# Designing a minibinder for an Ignavibacterium T9SS type A sorting domain-containing protein

Target sequence, possibly a single domain of the protein: MGKGMITANTSDYHLNENYPNPFNPITKIRFVIPNEVRNLKDFSSQAPRNDNALVTLKVYDILGNEIATLVNEEKPAGVYEVEFNASNLPSGVYIYKLQAGSFIDVKKMILSK

Starting minibinder: DLFEAFMKYVRKHKDKVKDGKVDRDFFVEMVKKILGVSEKEANELYEEFLKKSGDADLADLYLFLREVLIKRRQQ

Computed backbone of the complex, before any changes:
Amino acid sequence: MGKGMITANTSDYHLNENYPNPFNPITKIRFVIPNEVRNLKDFSSQAPRNDNALVTLKVYDILGNEIATLVNEEKPAGVYEVEFNASNLPSGVYIYKLQAGSFIDVKKMILSK
Amino acid sequence: DLFEAFMKYVRKHKDKVKDGKVDRDFFVEMVKKILGVSEKEANELYEEFLKKSGDADLADLYLFLREVLIKRRQQ
Repeated sequence: MGKGMITANTSDYHLNENYPNPFNPITKIRFVIPNEVRNLKDFSSQAPRNDNALVTLKVYDILGNEIATLVNEEKPAGVYEVEFNASNLPSGVYIYKLQAGSFIDVKKMILSK
Repeated sequence: DLFEAFMKYVRKHKDKVKDGKVDRDFFVEMVKKILGVSEKEANELYEEFLKKSGDADLADLYLFLREVLIKRRQQ
């Protein structure tokens, strides 16, 4: 028996394409951390803990070198937007990876100075 | 984790990649190692990769491999 709790895609993890893309030198990356997990009853088992997963959002060059960490903290459910400033980087292709618990997604972005 | 395996391979073989572009020899060797497929199948996958990728760069390659692995796990 579902209620119209949220009509947006907040029931799933999601990593958006960055905007603008190509970008110069600033782009924004949006992602979603859901709160609808059937196993959110973990409080019954343990001392006080939050159910938030550690969220990382990292940027790499095409050779796999870590260029930046944009997010590295526990986050509650929600929609987030972070800014990436590549003023000090050469034009080229970059990769950003979102990891939150077992969720992993990766997208490409193009810096065109 | 495919992302880490991919990046480790790229870093180990960076001298075989020019300007982040993927040629057939690099693709075939990587795919055979990462997916455990025959050279024949790796060459067939390369042709599919060329059809699907815009720039045939390393980022395109990673995304293509992820798609292939997802499809295989669904079978």

All structures and binding outcomes here come from computed models of the complex, not from measurements.

## The target's I62–N65 loop and its surroundings

The first candidate, R11Y/Y62G, replaces binder R11, which hydrogen-bonds to the backbone of target G64, and binder Y62, which rests on target V106. Is it a stronger binder? No, it is predicted to be far weaker, with no dependable binding position. Losing either contact could be responsible, and glycine also tends to loosen a helix. The starting design remains the baseline, the best design so far.

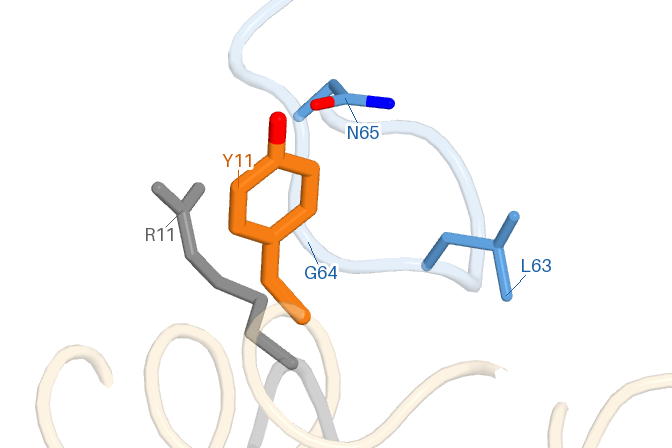
R11Y near target L63, G64 and N65, with the old side chain gray, the new one orange and target residues blue. In every panel, a dashed line is a polar contact in that particular model; the description keeps to bonds found in a majority of the models.

In V10I/F49Q, binder V10 touches target L63, while binder F49, in helix 3, has no steady target contact. Is the pair beneficial, detrimental or neutral? Strongly beneficial, by prediction, and it becomes the baseline. I10 still touches target L63, now joined by binder V17, while Q49 makes no steady contact and binder D55 loses its salt bridge to target K108. These changes do not readily explain so large a gain, and neither substitution can be credited alone.

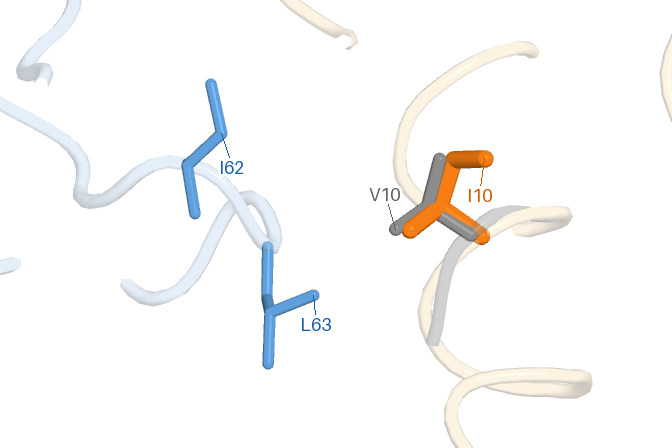
V10I beside target I62 and L63.

I10L/L58I reshapes the binder side chains lying against target L63 and I62, respectively. What should we expect relative to the baseline? Binding is likely much impaired. I58 keeps its contact, but L10 only grazes target I62, and binder E4 loses a salt bridge to target K97. Since both substitutions preserve size and hydrophobicity, side-chain shape probably matters along this loop.

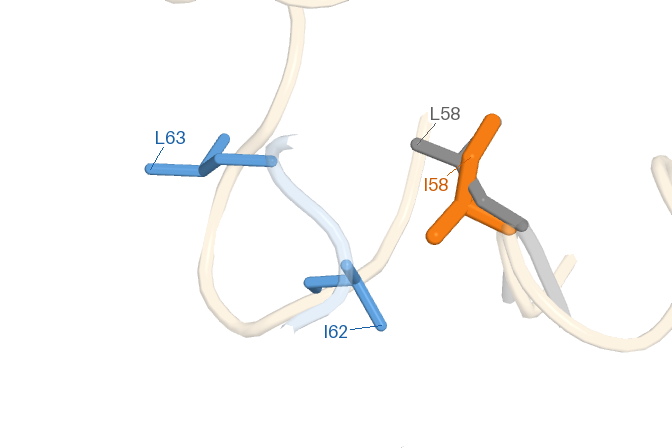
L58I beside target I62 and L63.

## The target's strands and the adjoining loop

I10V/R66M restores valine against target L63 and replaces binder R66, which forms a salt bridge with target D105 and a hydrogen bond to the backbone of target I104. Does it bind better? Yes, predicted binding goes up, and both substitutions enter the baseline. V10 keeps the loop contact, and M66 lies across target I104, D105 and V106, where a flexible nonpolar chain plausibly suits the isoleucine and valine. Elsewhere, binder E4 and M7 gain contact with target Y60, binder F3 leaves target Y60 and I95, and binder D57 loses its salt bridge to target K108.

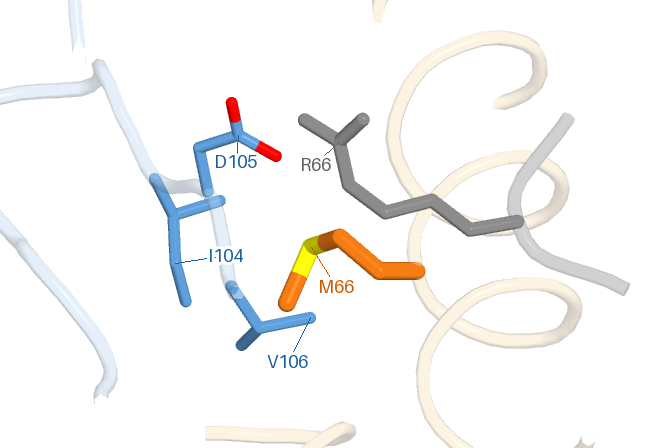
R66M beside target I104, D105 and V106.

F3L/L58K alters binder F3, which sits against target K97 and V106, and binder L58, which meets target I62. How does binding change? It erodes sharply in the model, which cannot place the binder reliably. A smaller side chain at position 3 or a charge beside the target's isoleucine could each weaken the packing.

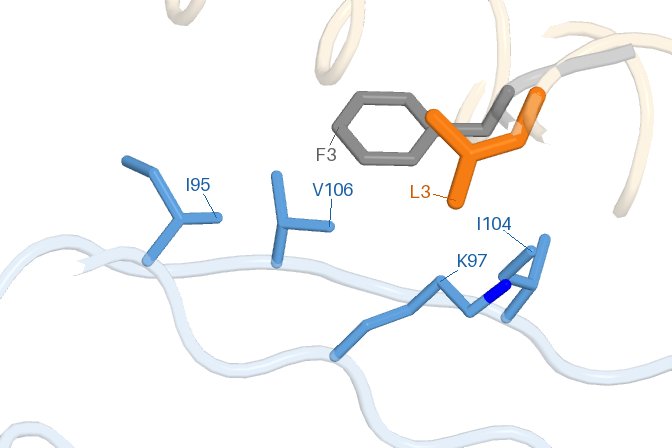
F3L laid onto the baseline's pose, with target I95, K97, I104 and V106.

E4K/Y62E changes charge on helices 1 and 4. Binder E4 hydrogen-bonds to target Y60 and pairs with target K97, though it lies near the like-charged target E66. Binder Y62 now touches target I62 and I95 and hydrogen-bonds to the I62 backbone. Is this candidate stronger? No, it is predicted to be much weaker, and its placement is uncertain. Lysine may repel target K97, while glutamate would bring charge onto a nonpolar patch.

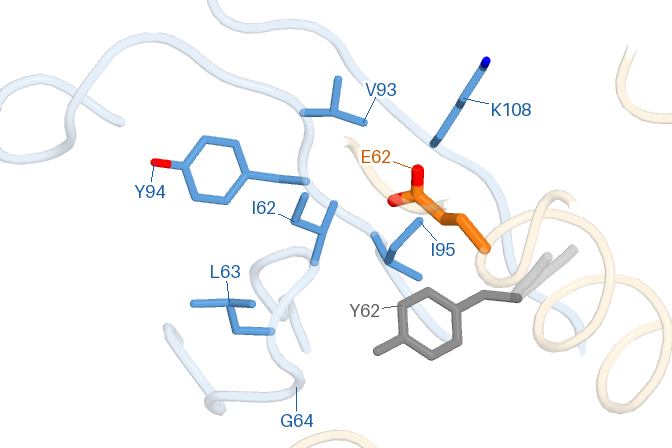
Y62E laid onto the baseline's pose, with target I62, L63, G64, V93, Y94, I95 and K108.

M66R puts arginine back where the binder's methionine covers target I104, D105 and V106. Does it help, hurt or do neither? It hurts predicted binding badly. Arginine regains its salt bridge and backbone hydrogen bond, and binder F3 and D57 recover their earlier contacts, but binder E4 and M7 leave target Y60. This single substitution isolates position 66: methionine's packing, with the arrangement that accompanies it, appears to be worth more than arginine's polar bonds.

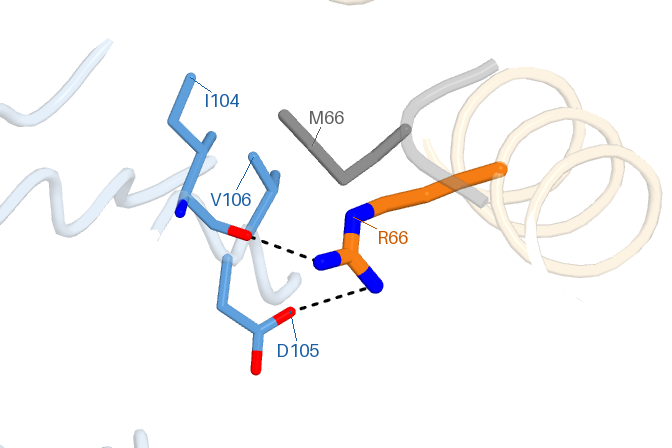
M66R beside target I104, D105 and V106.

F3W/M7L replaces the binder's ring against target K97 and V106, along with its methionine against target Y60, G64 and I95. How should it compare with the baseline? It is expected to bind far worse, and no trustworthy complex emerges. Tryptophan may be too bulky, or leucine may lack methionine's reach.

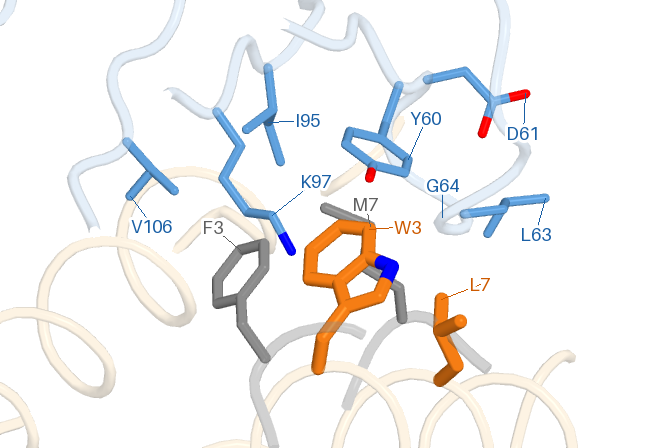
F3W/M7L with target Y60, D61, L63, G64, I95, K97 and V106.

L63D concerns the binder's own L63, in helix 4, which lies along target V106, K107 and K108. Does an aspartate here improve binding? No, computed binding falls steeply, leaving the binder without a well-defined position. Despite the nearby positive charges, this site probably needs nonpolar contact, which valine and the hydrocarbon stems of lysines can offer to a leucine.

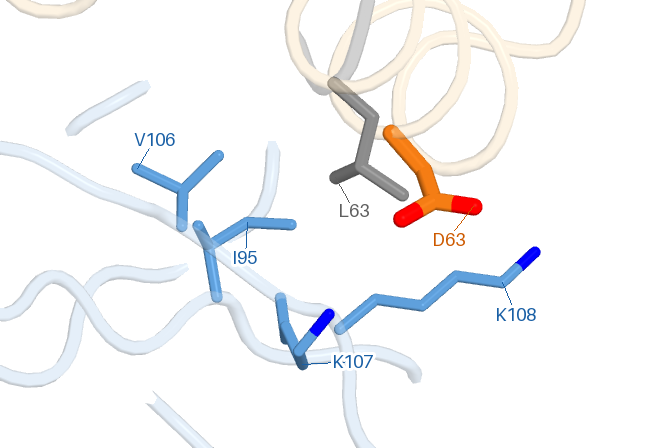
Binder L63D beside target I95, V106, K107 and K108.

D60N/L63N puts neutral asparagine in place of that same leucine and of binder D60, which forms a salt bridge with target K108. What happens to binding? It is predicted to weaken greatly, with no convincing docked arrangement. This fits a nonpolar preference at binder position 63, although removing the charge at position 60 may also contribute.

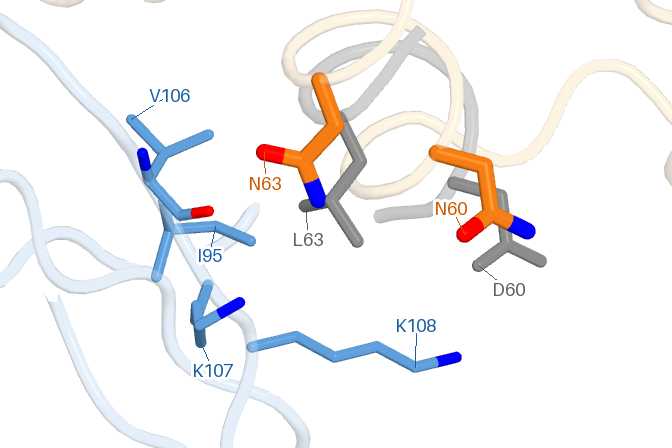
D60N/L63N laid onto the baseline's pose, with target I95, V106, K107 and K108.

## The center and rim of the interface

Y62F/I70M removes the binder's tyrosine hydroxyl beside target I62 and I95, and replaces binder I70, which only brushes target I104 and D105. Is the result a stronger binder? No, it is modelled as far weaker. F62 keeps target I95 but loses both the packing and the hydrogen bond with target I62, while M70 just skims target I104. Binder E4 and M66 also lose some packing, and binder R73 loses a hydrogen bond to the backbone of target S102. The hydroxyl may help position helix 4, though its effect is not isolated.

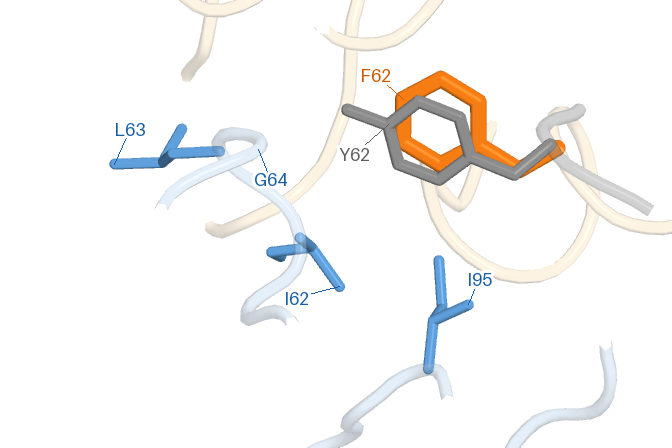
Y62F beside target I62, L63, G64 and I95.

A56M enlarges a binder loop residue that has no steady contact with the target. Is that beneficial, detrimental or neutral? Severely detrimental, according to the prediction, which finds no reliable way to seat the binder. The contacts do not explain this; perhaps the loop needs a small residue to keep its shape.

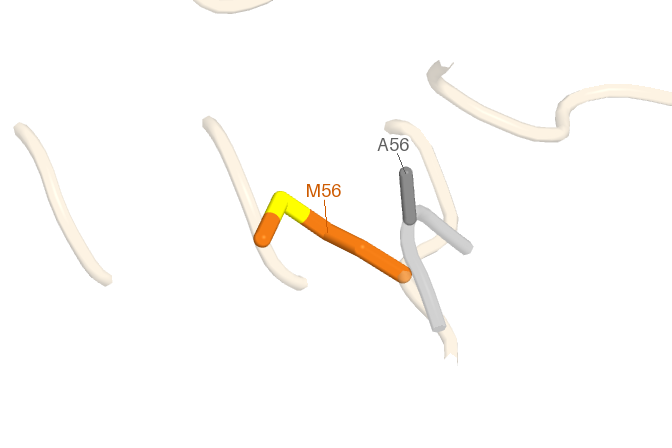
A56M laid onto the baseline's pose, with no target residue close enough to draw.

F3H/R11K changes binder F3, against target K97 and V106, and binder R11, which now lies over target G64 and N65 and hydrogen-bonds to the backbone at target L63 and G64. What is the expected outcome? Binding is likely far below the baseline's, and the geometry is unresolved. Histidine is more polar than phenylalanine, and lysine lacks arginine's broad hydrogen-bonding head, so keeping a ring and a charge may not be enough.

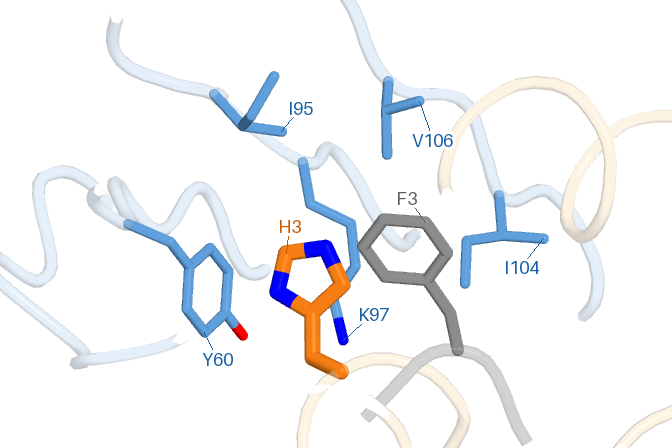
F3H laid onto the baseline's pose, with target Y60, I95, K97, I104 and V106.

R11F/Y62M puts nonpolar residues in place of the binder's arginine over target G64 and N65 and its tyrosine on target I62 and I95. Does binding go up? No, it drops heavily in the prediction, with no credible bound position. Neither new side chain can donate a hydrogen bond to the target loop's backbone, which may account for the loss.

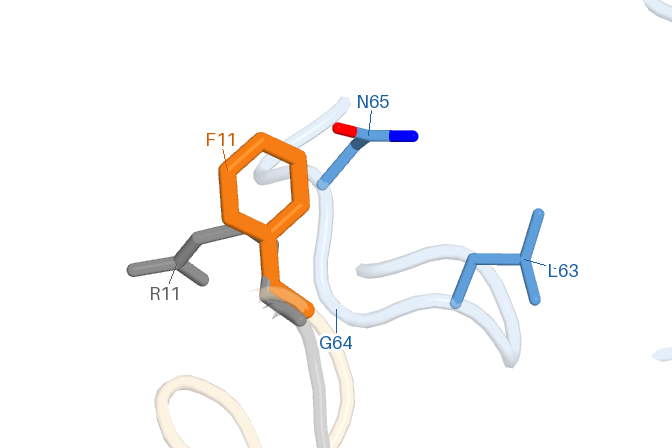
R11F beside target L63, G64 and N65.

I70K places a positive charge late in binder helix 4, where isoleucine scarcely reaches target I104 and D105. How does it change binding? It boosts predicted binding and joins the baseline. K70 lies against target D105 and forms a salt bridge with it, apparently turning a marginal contact into a useful one. The gain comes even though binder E67 now sits near the like-charged target D105.

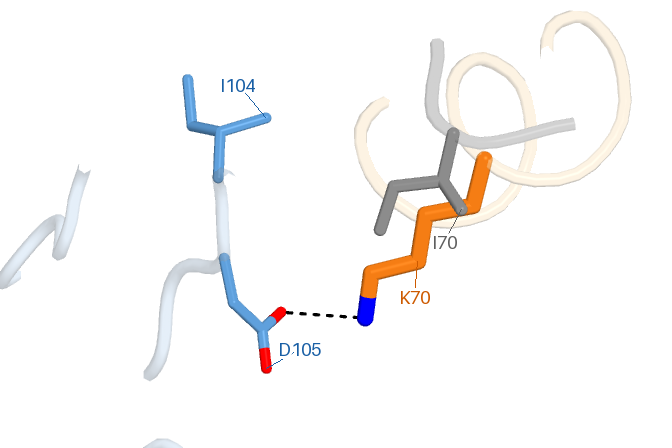
I70K beside target I104 and D105.

F3W/A59R enlarges both binder F3, against target K97 and V106, and binder A59, against target V93. Is this a stronger binder? No, it is predicted to be much weaker, and the model settles on no clear complex. Crowding is plausible at either site, and arginine would also put charge against a nonpolar valine.

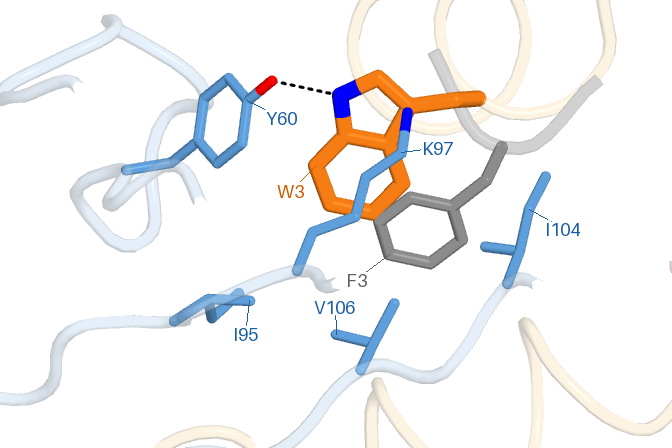
F3W with target Y60, I95, K97, I104 and V106.

L58G/K70R removes the binder side chain touching target I62 and swaps the lysine paired with target D105 for arginine. Is it helpful, harmful or neutral? Very harmful, by computation, with the binder's placement in doubt. Glycine gives up packing and may destabilize helix 4, so this says little about arginine alone at position 70.

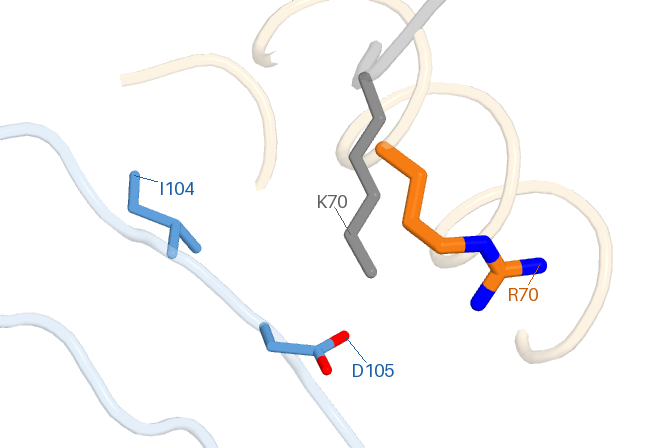
K70R beside target I104 and D105.

D1G/F3M replaces binder D1, which forms a salt bridge with target K97, and binder F3, which touches target K97 and V106. How should it fare against the baseline? Binding is expected to be greatly impaired. G1 makes no steady contact, and M3 settles on target I95 and V106. Among other shifts, binder V10 leaves target L63, binder A59 moves from target V93 to I95, and binder D57 pairs with target K108. A looser hold on target K97 may outweigh the new contacts.

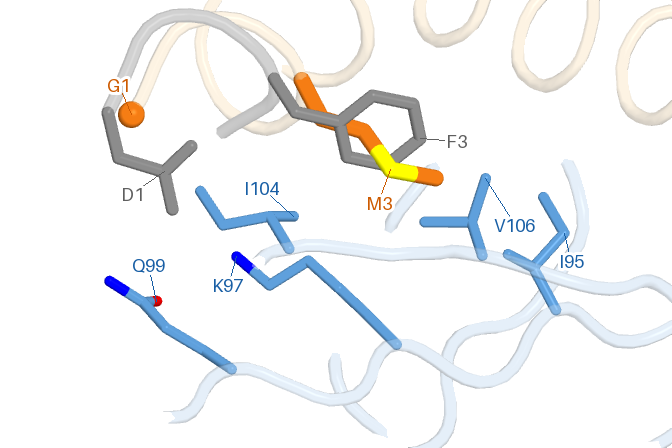
D1G/F3M with target I95, K97, Q99, I104 and V106.

V10Y/R11Q changes the binder's valine against target L63 and its arginine over target G64 and N65. Does it bind better? No, predicted binding is far worse, and no position on the target is well supported. Tyrosine may crowd the loop, while the shorter glutamine may not reproduce arginine's contacts.

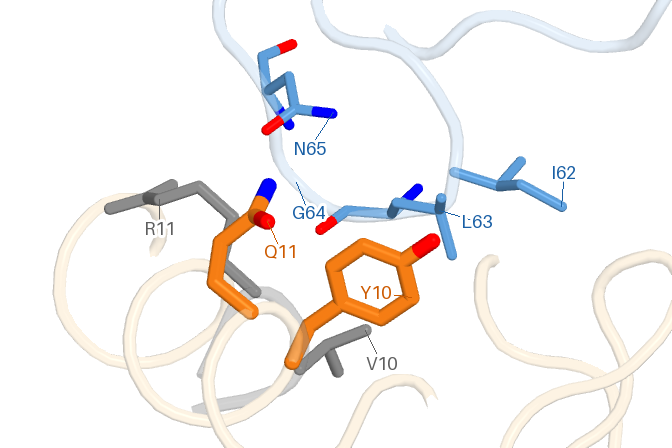
V10Y/R11Q laid onto the baseline's pose, with target I62, L63, G64 and N65.

## The interface as a whole

The best design carries F49Q/R66M/I70K, with position 10 back at its original valine. It is predicted to bind far better than the start, and its interface is modelled with confidence.

Final minibinder: DLFEAFMKYVRKHKDKVKDGKVDRDFFVEMVKKILGVSEKEANELYEEQLKKSGDADLADLYLFLMEVLKKRRQQ

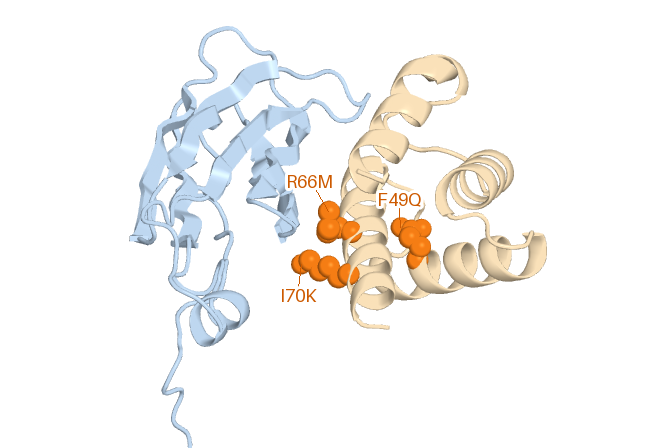
The whole final complex, with the target pale blue, the binder pale orange and side chains that differ from the start as orange spheres.

The predictions favor nonpolar packing from binder helices 1 and 4, bordered by complementary charges. The clearest evidence, from single substitutions, lies along the target's I104–K108 strand. There, the binder does better with methionine than arginine at 66, with leucine than aspartate at 63, and with lysine than isoleucine at 70, where it reaches target D105.

Other preferences rest on paired substitutions and are less certain. At the target's I62–N65 loop, the models favor the binder's aliphatic V10 and L58, with R11 and Y62 hydrogen-bonding to the target backbone. On the neighboring strands, they favor the binder's aromatic F3, flexible M7 and small A59. Acidic binder residues complete the interface, with D1 and E4 facing target K97 and D60 facing target K108. Binder Q49 is carried forward without a demonstrated role of its own.

The predictions argue against charged or polar replacements at the nonpolar contacts, glycine in helix 4, and added bulk at binder positions 3, 56 and 59. Even conservative substitutions deserve caution where they alter a side chain's branching or remove a hydrogen bond to the target loop.